# Mutating a nanobody against a clostridial DUF4314 protein

The target was a DUF4314 domain-containing protein from Clostridia.

Target sequence: MQFPSESYLEQLRKQYPKGTKLQLLSMRNETYPILPGTVGEVTHIDDAGSIHMRWENGSSLALIPEIDSFQTVSEAKK

Starting nanobody, numbered sequentially along the chain: QVQLVESGGGLVQAGGSLRLSCAASGFSVRNNTVGWYRQAPGKQRELVAAISRSGFILYADFVEGRFTISRGNAKNTVYLQMNSLSVEDTAVYYCATDRLTPSGESQLYWGQGTQVTVSS

In silico complex, binder last:
Amino acid sequence: MQFPSESYLEQLRKQYPKGTKLQLLSMRNETYPILPGTVGEVTHIDDAGSIHMRWENGSSLALIPEIDSFQTVSEAKK
Amino acid sequence: QVQLVESGGGLVQAGGSLRLSCAASGFSVRNNTVGWYRQAPGKQRELVAAISRSGFILYADFVEGRFTISRGNAKNTVYLQMNSLSVEDTAVYYCATDRLTPSGESQLYWGQGTQVTVSS
Repeated sequence: MQFPSESYLEQLRKQYPKGTKLQLLSMRNETYPILPGTVGEVTHIDDAGSIHMRWENGSSLALIPEIDSFQTVSEAKK
Repeated sequence: QVQLVESGGGLVQAGGSLRLSCAASGFSVRNNTVGWYRQAPGKQRELVAAISRSGFILYADFVEGRFTISRGNAKNTVYLQMNSLSVEDTAVYYCATDRLTPSGESQLYWGQGTQVTVSS
């Protein structure tokens, strides 16, 4: 197991600050997957580089940037 | 108790339109992400469109503006309006949702699917 560099973590935290809205595109966690299209908000980024989330479905499953796909969404709907 | 039932599939000529329905029971489509997927024989199931609880919409790139996902509040139903259909859209179309168990684990639920066949 390898931890990311501090400069990488700082970059992630700048790109995905608390409150950023993300929409899931794909997730490789097959045990308890969240459906693509679900939106959530970033709560924090831990020292392993995982993006912790509060998803609209109530889940707190984290995103792993190297494996999972997601996109930033605006506050506009429709 | 959670059920999803697709309908509205059938045979249609290229260039035609179909409207698929995903009737839900045991949960509210208003409170959950609902998505449409499709699977052609010998191919992997692929996302077509999804609508989130708060109304954010995701379309697959191949949709190219031809399909529209929407929710019908009074009927607890999610729709997929498909226009300008081509032979490459031939597939079984499924709707899906996820829900949390009491222990906070997400589980996927799928319908049985509806066949869409586009003839040239």

All structures and effects described here were predicted by computation, and none was measured in an experiment.

## CDR2 and its neighbours

The first mutant, S52D in CDR2, was predicted to diminish binding severely. In the parent, here the starting nanobody, Ser52 lay against target Val39. With aspartate, no reliable binding pose emerged, perhaps because a charged group is costly to bury beside a hydrophobic side chain.

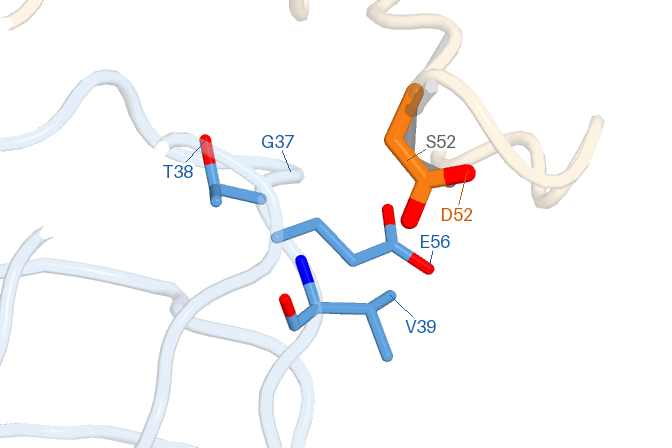
S52D overlaid on the parent's pose, with the old side chain in gray, the new one in orange, and target Gly37, Thr38, Val39 and Glu56 in blue. Only one of the repeated predictions is pictured each time, with dashes for its possible hydrogen bonds; some don't hold up in repeat predictions, and the text doesn't count them.

Combining T33G, S52F and E105G also made predicted binding far weaker. The glycines removed side chains that had hydrogen-bonded to the target, Thr33 to its Thr38 and Glu105 to its Tyr32, while phenylalanine added bulk beside its Val39. The complex could not be modelled with confidence, and no single mutation could be blamed.

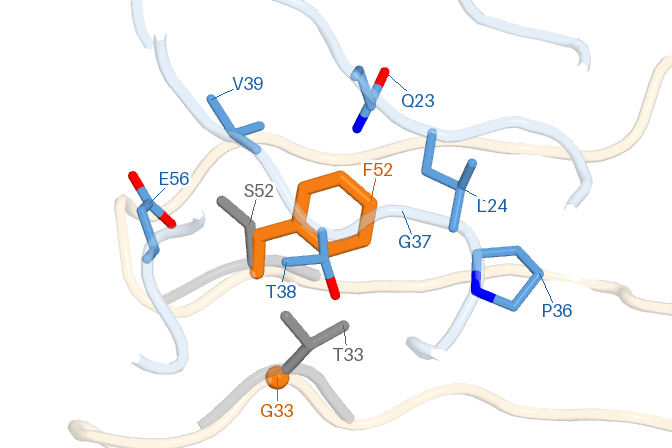
S52F and T33G overlaid on the parent's pose, near target Gly37, Thr38 and Val39.

A50V, F56Y and L58Y together were predicted to be harmful. Val50 rested on target Gly37, which alanine had only grazed, but Tyr58 met target Gln23 instead of the leucine's partners, Leu25 and Gly37. Tyr56 kept target Val39 and Lys77 and gained Lys78, while losing Lys21 and the Val73 to Glu75 stretch. Three enlargements at once may have been more than this face could accommodate.

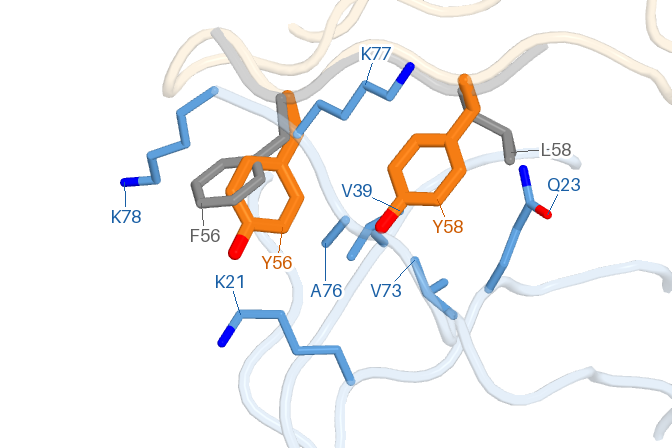
F56Y and L58Y, with the parent overlaid on the mutant's pose, near target Gln23, Val39, Lys77 and Lys78.

R53A was predicted to boost binding, and this mutant became the parent. Like the arginine, Ala53 touched target Glu56 and hydrogen-bonded to it through the binder's backbone. The unchanged contacts did not explain the gain, but they suggested that a long, positive side chain was unnecessary here, even next to a glutamate.

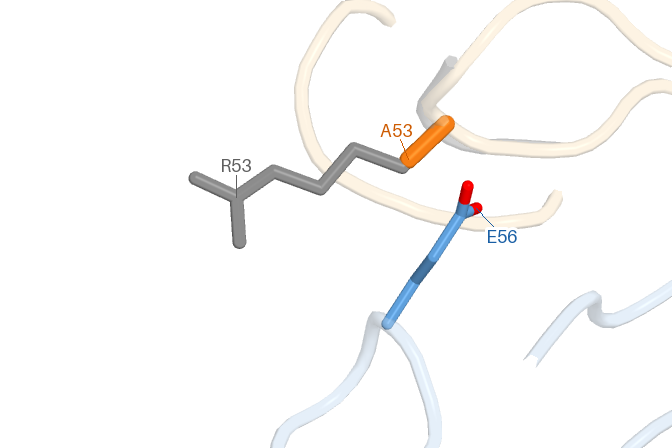
R53A beside target Glu56.

## Around the target's Leu35 and Val39

With D98Y in CDR3, predicted binding was much weaker. Asp98 had touched target Leu35 and hydrogen-bonded to its backbone. Tyrosine spread over target Pro33, Ile34 and Leu35 but lost that bond, and binder Glu105 and Leu108 lost their packing on target Tyr32 and Pro33, respectively. Extra hydrophobic contact was apparently a poor exchange for a well-placed hydrogen-bond acceptor.

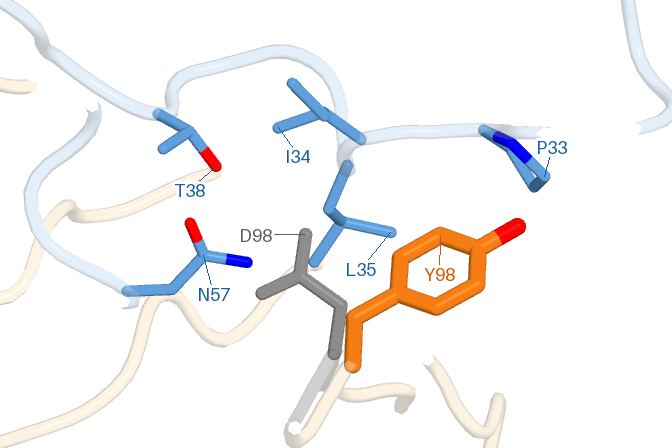
D98Y among target Pro33, Ile34, Leu35, Thr38 and Asn57.

S52F, now on its own, was predicted to be very harmful. Replacing the serine beside target Val39 was enough to leave the nanobody without a credible pose. Since aspartate and phenylalanine had both fared badly despite their different chemistry, lack of room seemed the simplest explanation.

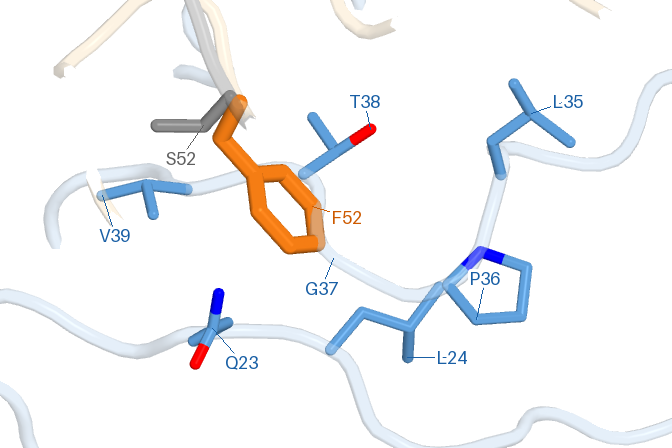
S52F overlaid on the parent's pose, near target Gln23, Leu24 and Leu35 to Val39.

The triple mutant T33H, S52G and S106E was predicted to diminish binding sharply. His33 still touched target Thr38 but lacked threonine's hydrogen bond, and Gly52 gave up the contact with target Val39. Glu106 lay against target Pro33 and Ser59 without serine's bonds to the Pro33 backbone and Asn57. The framework gained contacts with target Pro36, whereas binder Ser54 and Leu58 lost some of theirs. Which mutation cost the most could not be resolved.

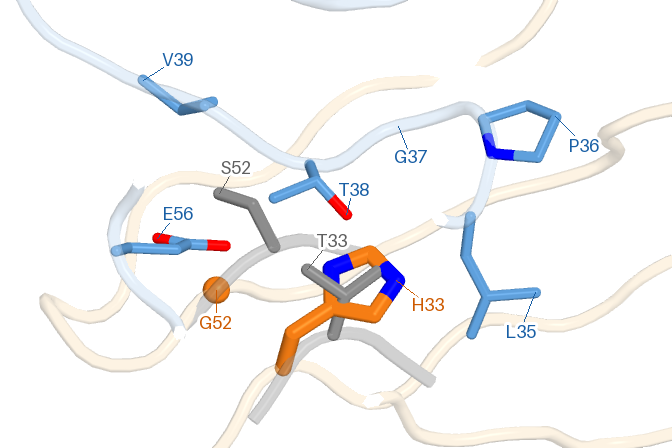
T33H and S52G with target Leu35 to Val39 and Glu56.

## The target's C-terminal tail and loops

F56Y alone made predicted binding stronger and joined R53A in the parent. The ring kept target Val39, Val73 and Ala76 and exchanged Ser74 for Lys78. Binder Ser52 slipped off target Val39, but other neighbours engaged the tail: the Ser54 backbone bonded to target Lys78, Ile57 paired backbone to backbone with target Lys77, and Tyr59 leaned on that lysine.

Tyrosine plausibly suited a spot where hydrophobic valines gave way to a polar tail. Its earlier showing alongside A50V and L58Y had been a poor guide to its effect alone.

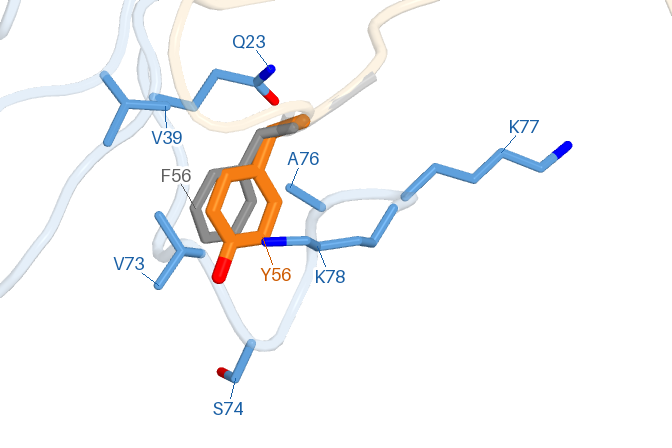
F56Y among target Val39, Val73, Ser74, Ala76, Lys77 and Lys78.

E105L was predicted to be harmless, but it offered no gain and was not kept. Leucine still lay against target Tyr32 without the glutamate's hydrogen bond, suggesting that the bond was worth little or that hydrophobic contact made up for it.

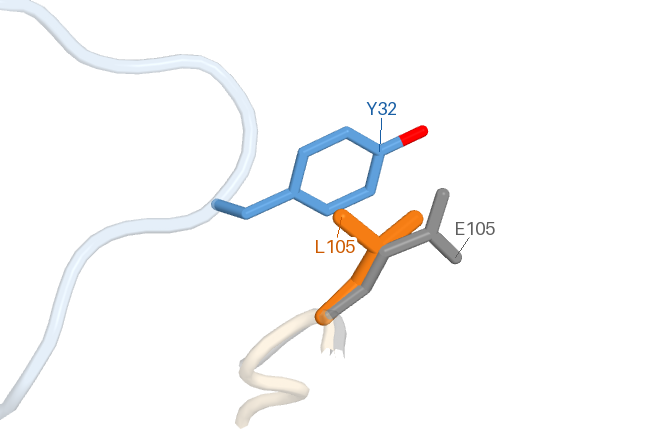
E105L beside target Tyr32.

Predicted binding became far weaker with S54F. Ser54 had hydrogen-bonded to target Glu56 through both backbone and side chain, and phenylalanine kept only the backbone bond, laying its ring on the glutamate. Binder Ser52 picked up a bond to Glu56, but the CDR2 contacts with target Lys77 and Lys78 disappeared. A small hydroxyl residue here seemed both to hold the glutamate and to leave room for the tail.

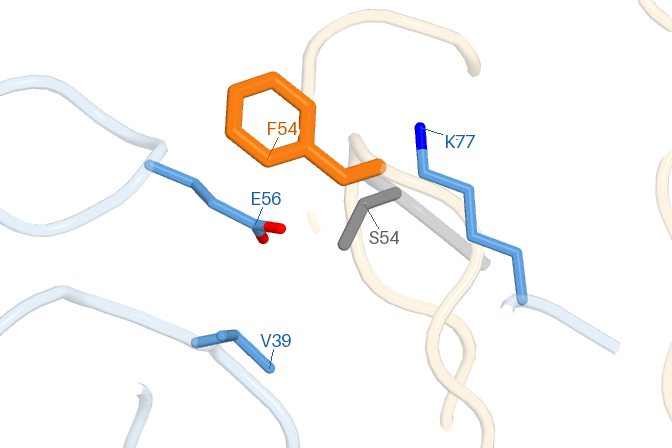
S54F with target Val39, Glu56 and Lys77.

G35Y in CDR1 was predicted to be highly harmful. The binder's Gly35 had only brushed the target's Leu35, and with tyrosine there was no dependable model of the complex. Sparse contact did not necessarily mean free space, as the ring may have collided with the target or with the nanobody's own side chains.

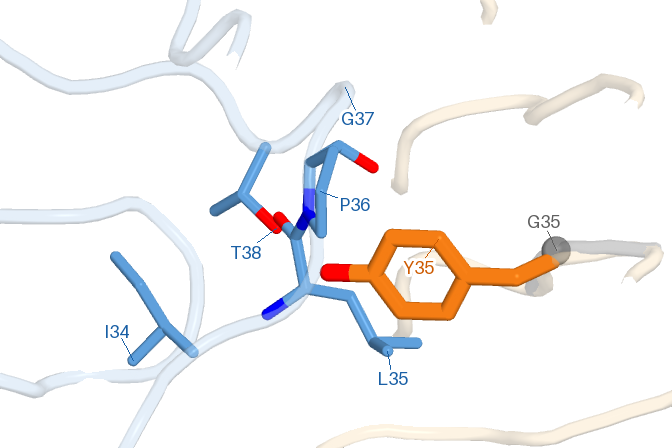
G35Y overlaid on the parent's pose, near target Ile34 to Thr38.

## Along the target's Glu56 to Ser59 loop

L100V left predicted binding about the same, so the parent stayed. Valine covered target Asn57, Gly58 and Ser59 just as leucine had, and the shorter aliphatic side chain appeared sufficient for this loop.

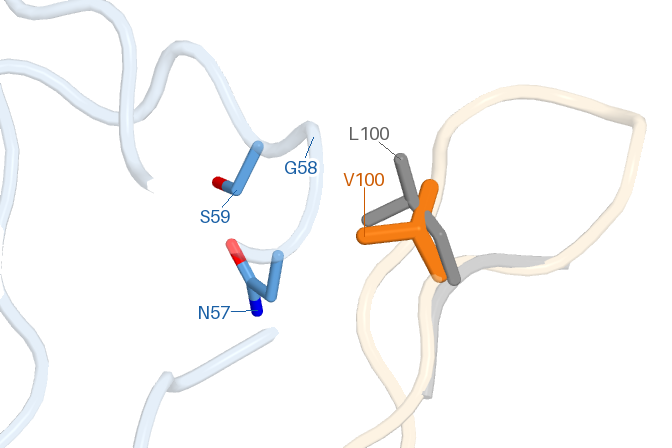
L100V against target Asn57, Gly58 and Ser59.

A mutant carrying A53K, Y56T and R99Q was predicted to diminish binding greatly. Lys53 stayed on target Glu56, bonding to it through the binder's backbone, and binder position 99 had no persistent target contact before or after. Thr56 retained target Val39 and Val73 but no longer reached Ala76 or Lys78, and the backbone bonds from binder Ser54 and Ile57 to the tail were lost. Removal of the ring was a plausible cause, though it was never tested alone.

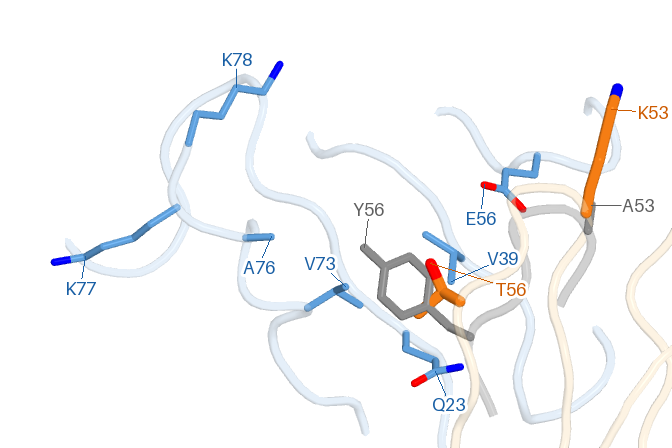
Y56T and A53K with target Val39, Glu56, Val73 and Ala76 to Lys78.

S106M was predicted to be essentially neutral and was not carried forward. Ser106 had touched target Tyr32 and bonded to the backbone of target Pro33, whereas methionine lay on target Asn57 and Ser59. Binder Leu100 and Glu105 each lost some packing, and Ser52 regained target Val39. The gains and losses may have roughly cancelled.

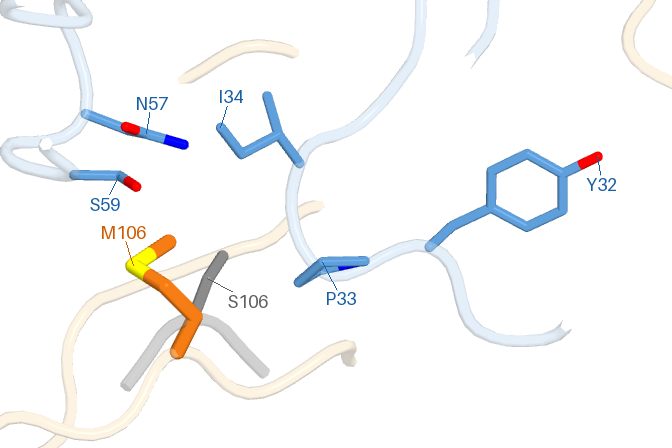
S106M among target Tyr32, Pro33, Ile34, Asn57 and Ser59.

## Beside the target's Leu35 and Thr38

D98G gave much weaker predicted binding. In this parent, Asp98 touched target Ile34 and Leu35 and hydrogen-bonded to both the Leu35 backbone and target Asn57. Glycine yielded no trustworthy pose. With both a large and a minimal replacement faring badly, the likely requirement was the carboxylate itself, which here bridged two target loops.

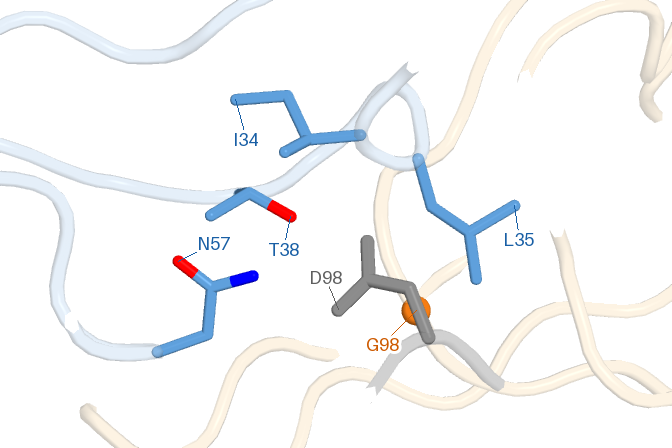
D98G overlaid on the parent's pose, near target Ile34, Leu35, Thr38 and Asn57.

T33V was predicted to be strongly harmful. Valine has nearly the shape of threonine, with a methyl in place of the hydroxyl, so this was a fairly clean test of that group. Val33 kept target Leu35 but lost both the contact and the hydrogen bond with target Thr38. Farther away, binder Ile57 and Tyr59 let go of target Lys77. The result pointed to the hydroxyl as the important feature.

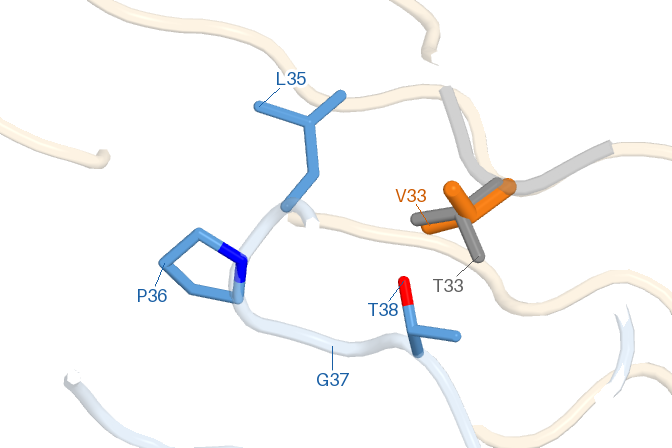
T33V beside target Leu35, Pro36, Gly37 and Thr38.

Together, T33S, I57Q and Y59P were predicted to boost binding, and all three were kept. Ser33 preserved threonine's contacts with target Leu35 and Thr38, including the hydrogen bond, consistent with the hydroxyl mattering more than the methyl. Gln57 kept the backbone pairing with target Lys77, packed against that residue, and added a bond from its own backbone to target Gln23. Pro59 gave up tyrosine's contact with Lys77, while binder Ser52 returned to target Val39. The gain could not be assigned to any one mutation.

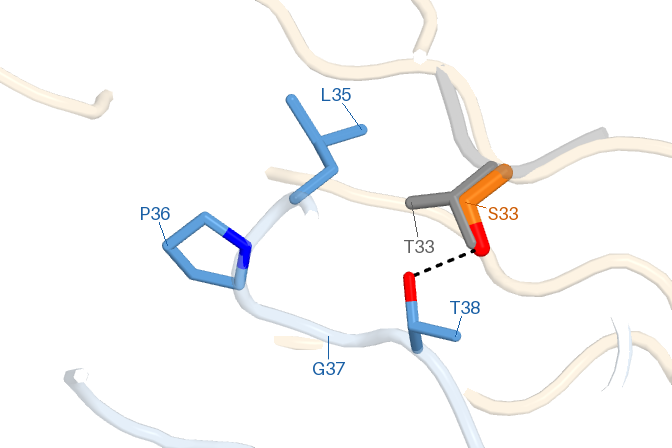
T33S beside target Leu35, Pro36, Gly37 and Thr38.

## The whole interface

That last mutant was the best design overall. It carried T33S, R53A, F56Y, I57Q and Y59P, its interface was modelled with confidence, and its predicted binding was far stronger than that of the starting nanobody.

Final sequence: QVQLVESGGGLVQAGGSLRLSCAASGFSVRNNSVGWYRQAPGKQRELVAAISASGYQLPADFVEGRFTISRGNAKNTVYLQMNSLSVEDTAVYYCATDRLTPSGESQLYWGQGTQVTVSS

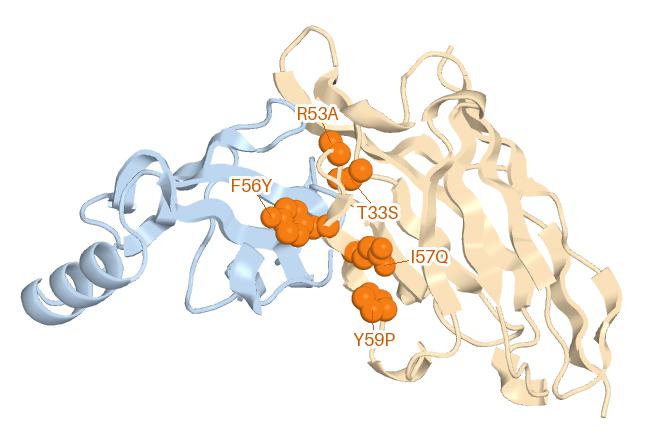
The final complex, with the target in pale blue, the binder in pale orange and the side chains that differ from the start as orange spheres.

Against this target, the predictions favored a few short polar side chains in precise places. These were serine or threonine at binder position 33 for target Thr38, Ser54 for target Glu56, and Asp98 for the target's Leu35 backbone and Asn57. They also favored tyrosine at binder position 56, spanning target Val39, Val73 and the tail, with the backbone at position 57 pairing with target Lys77. Alanine was preferred to arginine at position 53, where the backbone supplied the hydrogen bond.

Parts of the binder's CDR3 were more forgiving, accepting Val100, Leu105 or Met106 individually with little predicted change. The changes to avoid were added bulk at binder Gly35, Ser52 or Ser54, a negative charge at position 52, and removal of the hydrogen-bonding groups at positions 33, 54 and 98.